The target was a transcriptional regulator of the AsnC family from Pseudomonadota: MIERTVALLSTQKLGLSMTVFVEVKLSGHGRRYLAEFEEAIIGHPEVLECYTMAGGMDFMLKVVAQDIASYERFLRDHLLQLPHVHEAHSNIAMSTVKRTTELPLD

The starting design was an 81-residue minibinder: HLSPREEYEAANRAFNAAFKIFESRINRKRERKKRREEAELEPEVDPEADAIDEILLEELFKLYNIYRDAFVRLNIALANQ

The predicted pose of the binder on its target:
Amino acid sequence: MIERTVALLSTQKLGLSMTVFVEVKLSGHGRRYLAEFEEAIIGHPEVLECYTMAGGMDFMLKVVAQDIASYERFLRDHLLQLPHVHEAHSNIAMSTVKRTTELPLD
Amino acid sequence: HLSPREEYEAANRAFNAAFKIFESRINRKRERKKRREEAELEPEVDPEADAIDEILLEELFKLYNIYRDAFVRLNIALANQ
Repeated sequence: MIERTVALLSTQKLGLSMTVFVEVKLSGHGRRYLAEFEEAIIGHPEVLECYTMAGGMDFMLKVVAQDIASYERFLRDHLLQLPHVHEAHSNIAMSTVKRTTELPLD
Repeated sequence: HLSPREEYEAANRAFNAAFKIFESRINRKRERKKRREEAELEPEVDPEADAIDEILLEELFKLYNIYRDAFVRLNIALANQ
């Protein structure tokens, strides 16, 4: 029991990528602004998911990085350089409570 | 002294607060740069602000490591219950 607990912690720590949920606001609202941002995001493998959002922000991104240093570089050098980005607000996932692909079927 | 749970929660709050400050400074710096470009002004050079940002980034890395260590300690404590 104790040995397996340590091994589980090690694989989680050694294999974990950092996950950040990023809200993005563009500087304009025309279809062209959205399309140019969407096209640019495809070229960034760090971005696993990108959703258009209802409300005040335009996009929600799921971004992975190896650590906080690599995320900071991605934020500065890549994310904030995407076309028409006005603001980005990062919400760093500190731990995973639940993750499943199983759908609630009944 | 704090329990493992309390240490984890404090480290999480400290790291998250520090990151929000750092990100806010980046967003404001980018906004100011865009406004100067629109006004056709030269880029602003502010070595004191840059030095502050480097200090904040170093502190952010330290706080992230403190958080990660606290998370490991909490998980060990929970496994031993």

The site combined a helical surface of the target, from Ile68 to Gln81, with a strand running from His86 to Ile92. Nearby lay the target's Met18 and its loop residues Val85, Met94 and Ser95. The binder's first helix contacted both the helical surface and the strand, while its second reached the area around the target's Ile68 and Met94.

Every structure and change in binding described here was computed by a predictive model, and none was measured. Each variant was made by replacing residues in the best binder so far, called the template, and was compared with it.

## Variant 1: Phe19→Tyr/Leu60→Glu

Computed binding went down with Phe19→Tyr/Leu60→Glu, and the starting design remained the template. Phe19, on the first helix, had packed against the target's Ile68, Tyr71, Ser90 and Ile92, whereas Leu60, on the second, had no consistent contact. The variant could not be placed reliably. A hydroxyl may be unwelcome in that largely nonpolar patch, but either replacement could have been responsible.

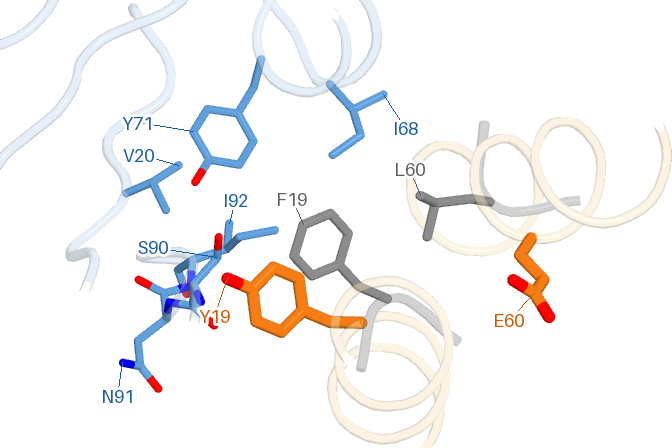
Phe19→Tyr/Leu60→Glu overlaid on the template's pose, with old side chains gray, new ones orange, and target residues including Ile68, Tyr71, Ser90 and Ile92 blue. Only one of the repeated predictions is pictured each time, with dashes for its possible hydrogen bonds; some don't hold up in repeat predictions, and the text doesn't count them.

## Variant 2: Ile26→Leu

Ile26→Leu raised computed binding and entered the template. Isoleucine at this first-helix position had only grazed the target's Leu80, while leucine packed against Leu75, Arg76 and Leu80. Branching one carbon farther from the backbone probably fitted this surface better, enough to offset a lost hydrogen bond from binder Lys34 to the backbone of target Val85.

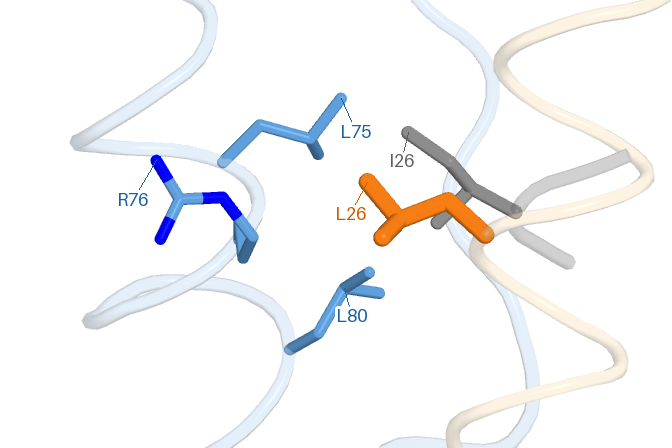
Ile26→Leu beside target Leu75, Arg76 and Leu80.

## Variant 3: Phe19→Tyr/Phe71→His

With Phe19→Tyr/Phe71→His, computed binding fell sharply, and neither replacement was kept. Phe19 had rested on the target's Tyr71 and Ser90, and the binder's Phe71, on the second helix, on target Ser95. No dependable pose emerged. A second loss involving Tyr19 added to the suspicion against its hydroxyl, although it again came with another replacement.

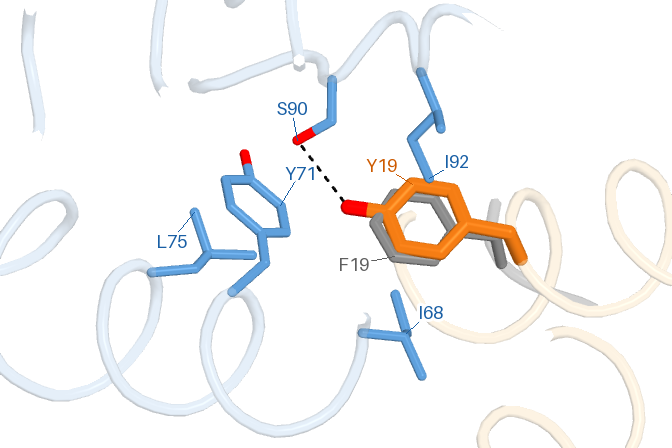
Phe19→Tyr among target Ile68, Tyr71, Leu75, Ser90 and Ile92.

## Variant 4: Phe22→Tyr

Computed binding went up with Phe22→Tyr, which was carried forward. The ring, on the first helix, still lay against the target's Glu72, and the residue now also formed a hydrogen bond to it. Tyrosine plausibly suited this spot because it offered a nearby carboxylate a donor without sacrificing packing. Binder Glu23 also gained contact with target Leu75.

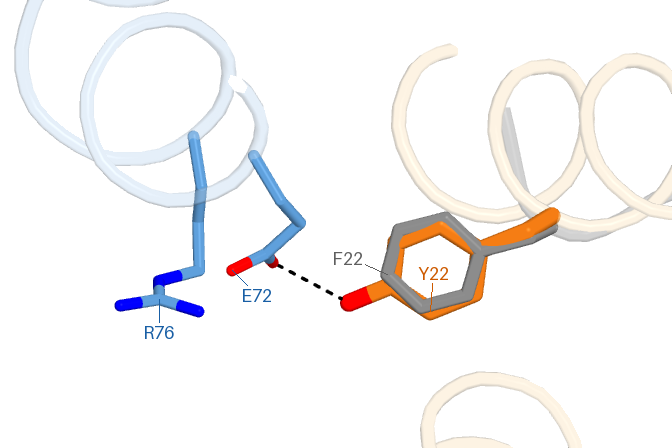
Phe22→Tyr with target Glu72 and Arg76.

## Variant 5: Glu23→His

Glu23→His sent computed binding far down, so the template kept glutamate. From the first helix, Glu23 had packed against the target's Leu75, His89 and Ser90 and hydrogen-bonded to both the backbone and side chain of Ser90. With histidine, the binder's placement became uncertain. An imidazole ring probably could not reproduce the paired bonds that a carboxylate can accept.

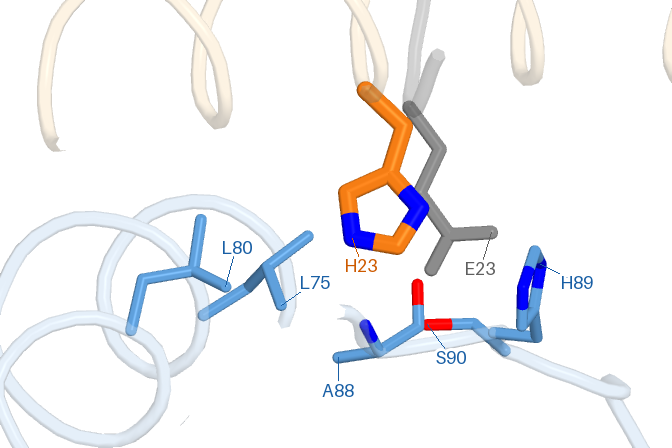
Glu23→His near target Leu75, His89 and Ser90.

## Variant 6: Phe19→Val

A large drop in computed binding followed Phe19→Val, and it was discarded. Phenylalanine had spanned the target's Ile68, Tyr71, Ser90 and Ile92, bridging helix and strand, but valine only brushed Ser90. Being hydrophobic was apparently not enough without the size to cover this patch.

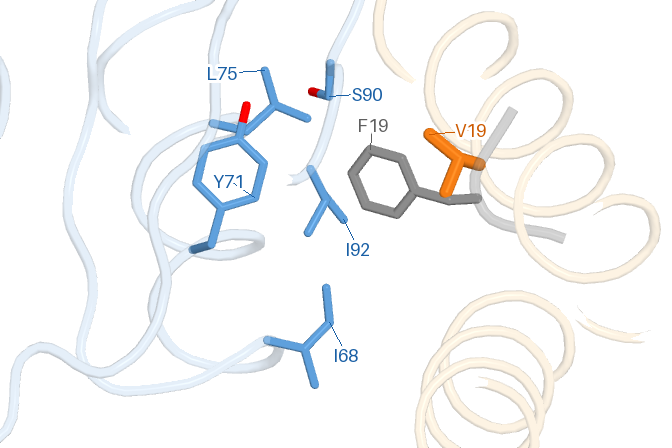
Phe19→Val facing target Ile68, Tyr71, Ser90 and Ile92.

## Variant 7: Glu23→Asn

Computed binding dropped steeply with Glu23→Asn, leaving the template as it was. Asparagine lost both hydrogen bonds to the target's Ser90 and made only glancing contact with Leu75, Ala88 and Ser90. Binder Asn27 also lost its packing on target Glu87 and its bond to the Ala88 backbone, though binder Phe61 gained contact with target Glu72. The shorter, neutral side chain seemed unable to secure the helix against the strand.

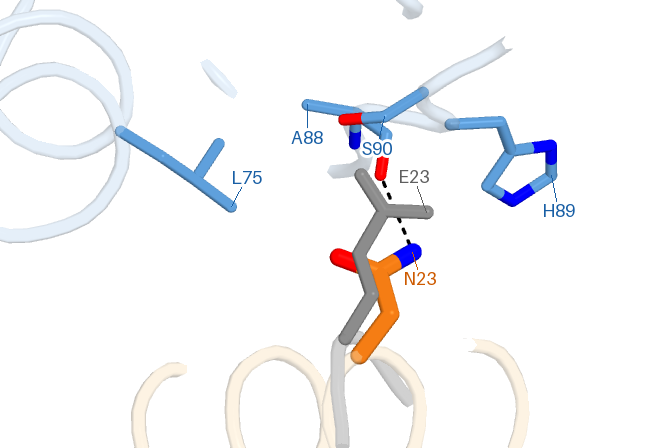
Glu23→Asn with target Leu75, Ala88, His89 and Ser90.

## Variant 8: Arg30→Ala/Lys34→Arg

Arg30→Ala/Lys34→Arg moved computed binding up, and both first-helix replacements joined the template. Ala30 still packed against the target's Leu80 but gave up arginine's hydrogen bond to its backbone. Where Lys34 had held no lasting contact, Arg34 bonded to the backbone of target Leu80, Val85 and His86. Binder Lys33 also gained a bond to target Gln81. Arginine can donate to several carbonyls at once and may have been better placed at 34, but neither replacement was tested alone.

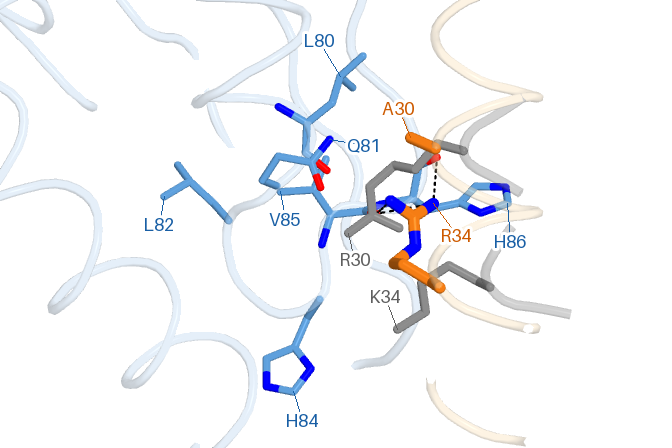
Arg30→Ala/Lys34→Arg alongside target Leu80, Gln81, Val85 and His86.

## Variant 9: Glu23→Tyr/Leu26→Arg

Glu23→Tyr/Leu26→Arg lowered computed binding greatly and was not kept. The binder adopted a different pose. Tyr23 left the target's Ser90 to pack against Leu80 and Val85 and bond to the Leu79 backbone. Arg26 exchanged leucine's packing on target Leu75, Arg76 and Leu80 for backbone bonds to Leu80 and Leu82. These new bonds apparently did not compensate for the arrangement that was lost.

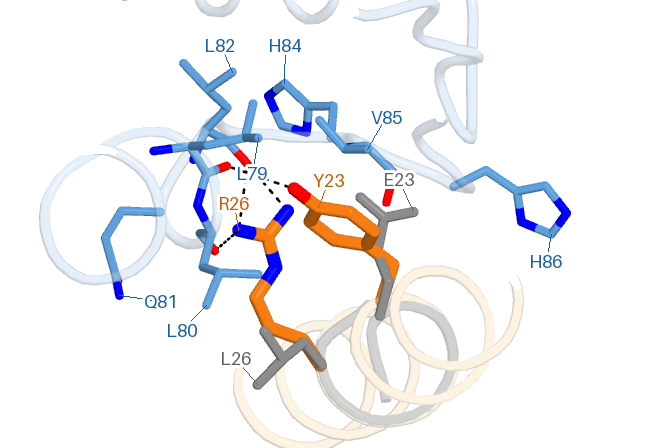
Glu23→Tyr/Leu26→Arg, with the template laid onto the variant's pose, near target Leu79, Leu80, Leu82 and Val85.

## Variant 10: Glu31→Asp

Computed binding held about level with Glu31→Asp, and glutamate stayed. Both acids only skimmed the target's His86 from the first helix, so shortening the side chain probably had little to disturb. Binder Phe15 lost its contact with target Ile68 at no evident cost.

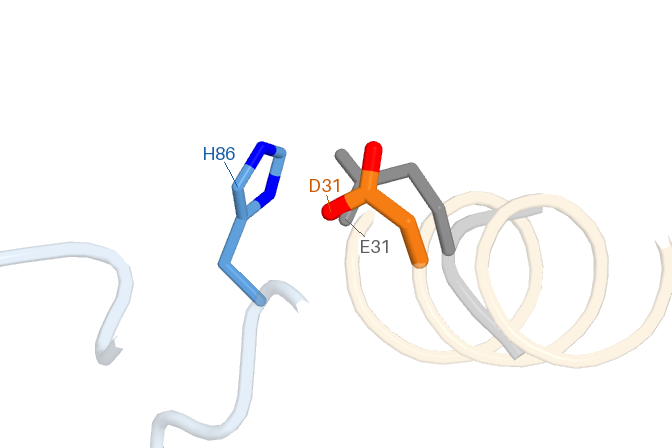
Glu31→Asp next to target His86.

## Variant 11: Tyr22→Arg/Glu23→Pro

After Tyr22→Arg/Glu23→Pro, computed binding went far down, and the template stood. The original residues had packed against and hydrogen-bonded to the target's Glu72 and Ser90, respectively, while the variant had no trustworthy pose. Arginine might in principle pair with Glu72, but proline lacks glutamate's acceptors and tends to disrupt a helix. Their separate effects could not be told apart.

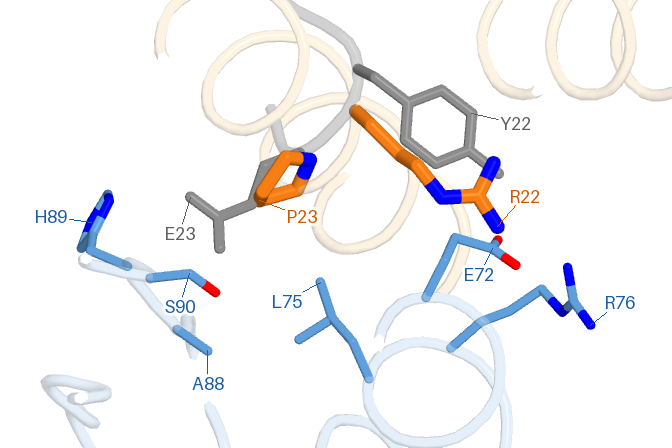
Tyr22→Arg/Glu23→Pro overlaid on the template's pose, with target Glu72, Leu75, His89 and Ser90.

## Variant 12: Tyr67→Ala/Phe71→Ala

Computed binding rose with Tyr67→Ala/Phe71→Ala, making this the new template. Both second-helix rings had packed against the target's Met94, and Phe71 against Ser95 too. Ala67 scarcely reached Met94, and Ala71 had no consistent contact. However, binder Tyr8 and Tyr64 now packed on target Met94, and binder Phe19 on target Ile92. Removing bulk may have let these other residues settle against the target, although neither alanine could be credited individually.

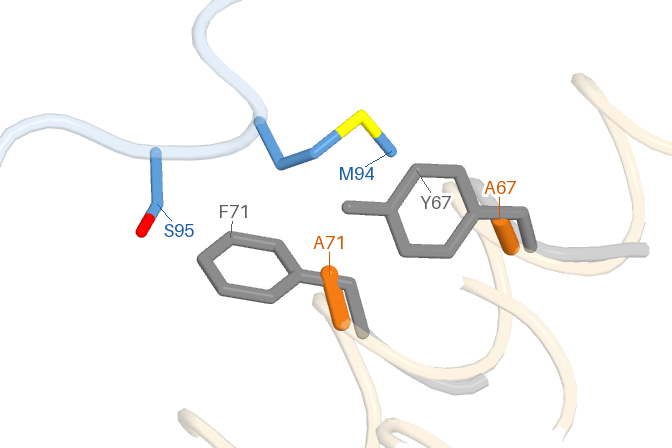
Tyr67→Ala/Phe71→Ala beside target Met94 and Ser95.

## Variant 13: Tyr22→Gln/Glu23→Arg

Tyr22→Gln/Glu23→Arg brought a steep fall in computed binding and was set aside. Without the side chains that had bonded to the target's Glu72 and Ser90, the binder could not be positioned with confidence. Arginine donates hydrogen bonds where glutamate accepts them, a likely mismatch with Ser90, though losing the ring at 22 may also have mattered.

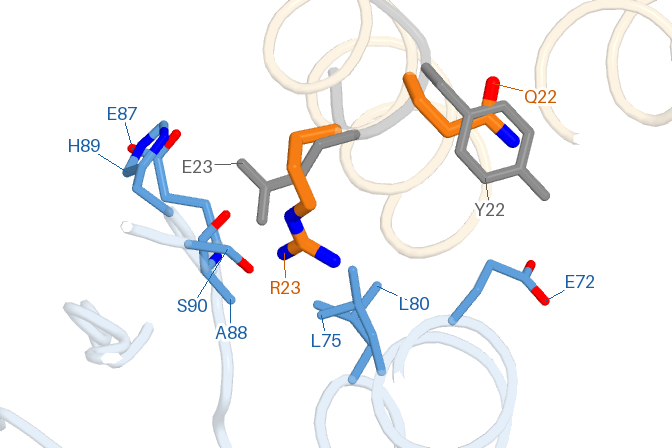
Tyr22→Gln/Glu23→Arg overlaid on the template's pose, near target Glu72, Leu75, His89 and Ser90.

## Variant 14: Phe19→Trp

Phe19→Trp left computed binding essentially unchanged, so phenylalanine remained. Tryptophan preserved the contacts with the target's Tyr71, Ser90 and Ile92 and added Ile68 and Leu75. The patch evidently had room for a larger ring, but the contacts did not explain why the extra packing brought no gain.

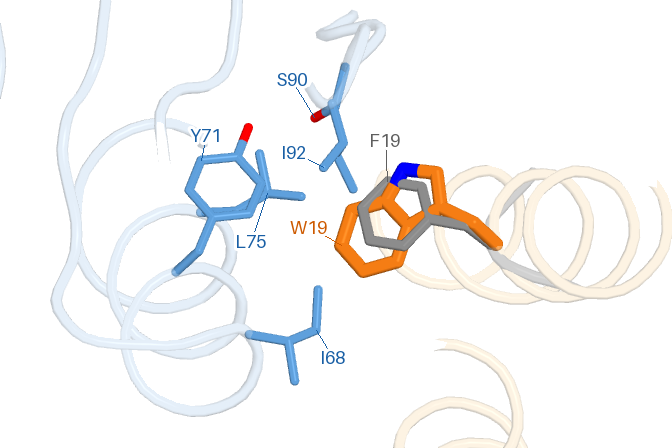
Phe19→Trp among target Ile68, Tyr71, Leu75, Ser90 and Ile92.

## Variant 15: Tyr8→Phe

Computed binding hardly moved with Tyr8→Phe, which was not adopted. Either ring, early in the first helix, packed against the target's Met94, suggesting that the hydroxyl contributed little to this nonpolar contact.

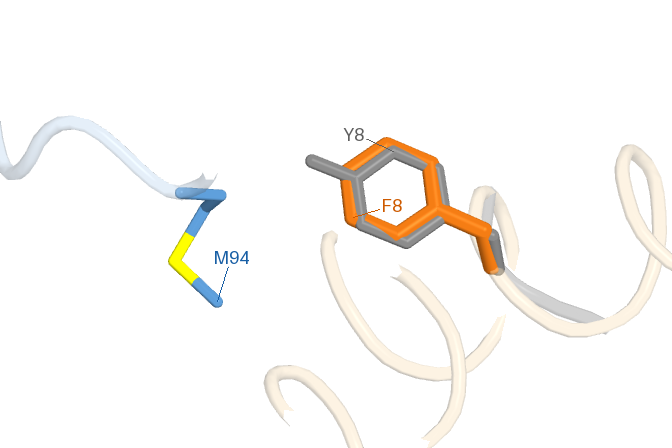
Tyr8→Phe with target Met94.

## Variant 16: Phe15→Leu/Glu31→Leu

Phe15→Leu/Glu31→Leu gave about the same computed binding, and the template was retained. Phe15, on the first helix, had packed against the target's Ile68 and Ile92, whereas Leu15 merely grazed Met94. Leu31, like glutamate, only brushed target His86, and binder Arg34 regained a bond to the backbone of target Leu80. Either the ring at 15 mattered little or other changes balanced its loss.

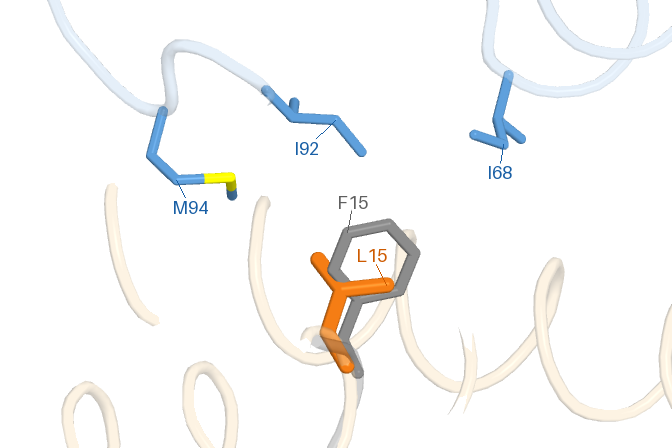
Phe15→Leu near target Ile68, Ile92 and Met94.

## Variant 17: Lys33→Ser

With Lys33→Ser, computed binding stayed roughly level, and lysine was kept. Serine lost the hydrogen bond to the target's Gln81, while binder Ala30 picked up packing on target Leu80 and binder Arg34 a bond to its backbone. The Gln81 bond may have been worth little, as is common when water can satisfy both partners.

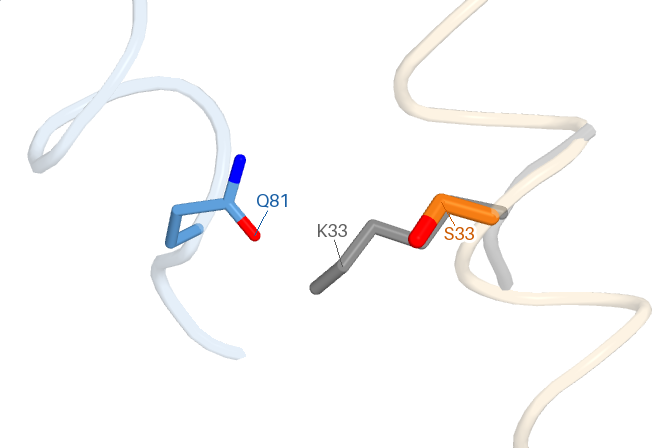
Lys33→Ser beside target Gln81.

## Variant 18: Ser24→Arg

Ser24→Arg made no appreciable difference to computed binding and was not carried forward. Neither residue made steady contact with the target. Successive helix residues point about 100 degrees apart, which probably explains why the binder tolerated so large a change right beside Glu23.

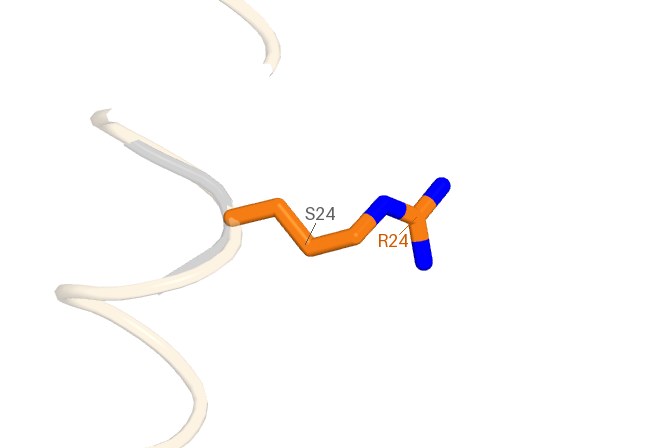
Ser24→Arg, with no target residue close enough to be drawn.

## Variant 19: Lys33→Asn

Computed binding was much the same with Lys33→Asn, so the template did not change. Asparagine, like serine, lost the bond to the target's Gln81, and binder Arg34 again bonded to the backbone of target Leu80. The lysine's contact appeared to be dispensable or easily offset.

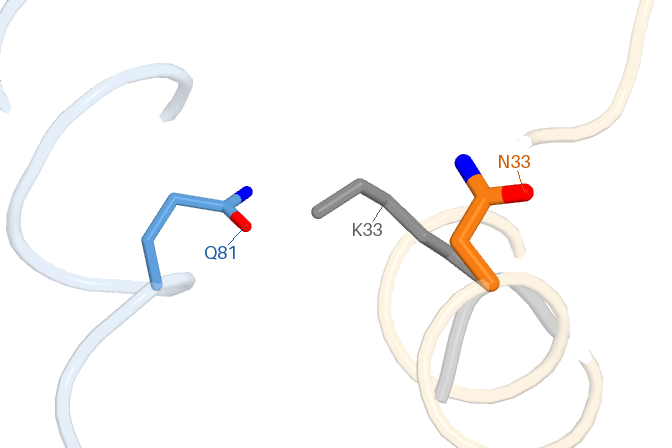
Lys33→Asn beside target Gln81.

## The final design and what the target favored

The best design was variant 12, whose computed binding was far above that of the start. It carried Phe22→Tyr/Ile26→Leu/Arg30→Ala/Lys34→Arg/Tyr67→Ala/Phe71→Ala and had a confidently predicted interface.

Its sequence was: HLSPREEYEAANRAFNAAFKIYESRLNRKAERKRRREEAELEPEVDPEADAIDEILLEELFKLYNIARDAAVRLNIALANQ

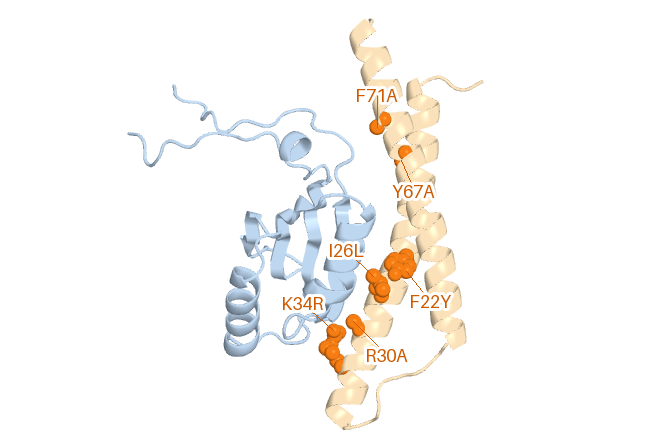
The whole final complex, with the target pale blue, the binder pale orange, and side chains that differ from the start as orange spheres.

The predictions favored a first helix that joined hydrophobic packing to well-placed hydrogen bonds. At its center, binder position 19 called for a large, mostly nonpolar ring, phenylalanine or tryptophan, over the target's Tyr71, Ser90 and Ile92. Position 23 called for glutamate bonded to target Ser90, and every variant that replaced it had far lower computed binding.

Around this center, the predictions preferred tyrosine at 22 to bond with target Glu72, and leucine at 26 to cover target Leu75, Arg76 and Leu80. They also favored arginine at 34, introduced together with alanine at 30, reaching the backbone of target Val85 and His86. On the second helix, a pair of alanines at 67 and 71 did better than two aromatic rings. Binder Asn27 bonded to the target's strand, and binder Leu57, Phe61 and Tyr64 packed around target Ile68 and Glu72, but these four were never varied. Binder positions 8, 15, 24, 31 and 33 tolerated the replacements tried.

The predictions argued against a small side chain at 19, any loss of glutamate at 23, and paired bulky rings at 67 and 71 beside the target's Met94 loop. They also cautioned against tyrosine at 19, with less certainty because it was never tested alone.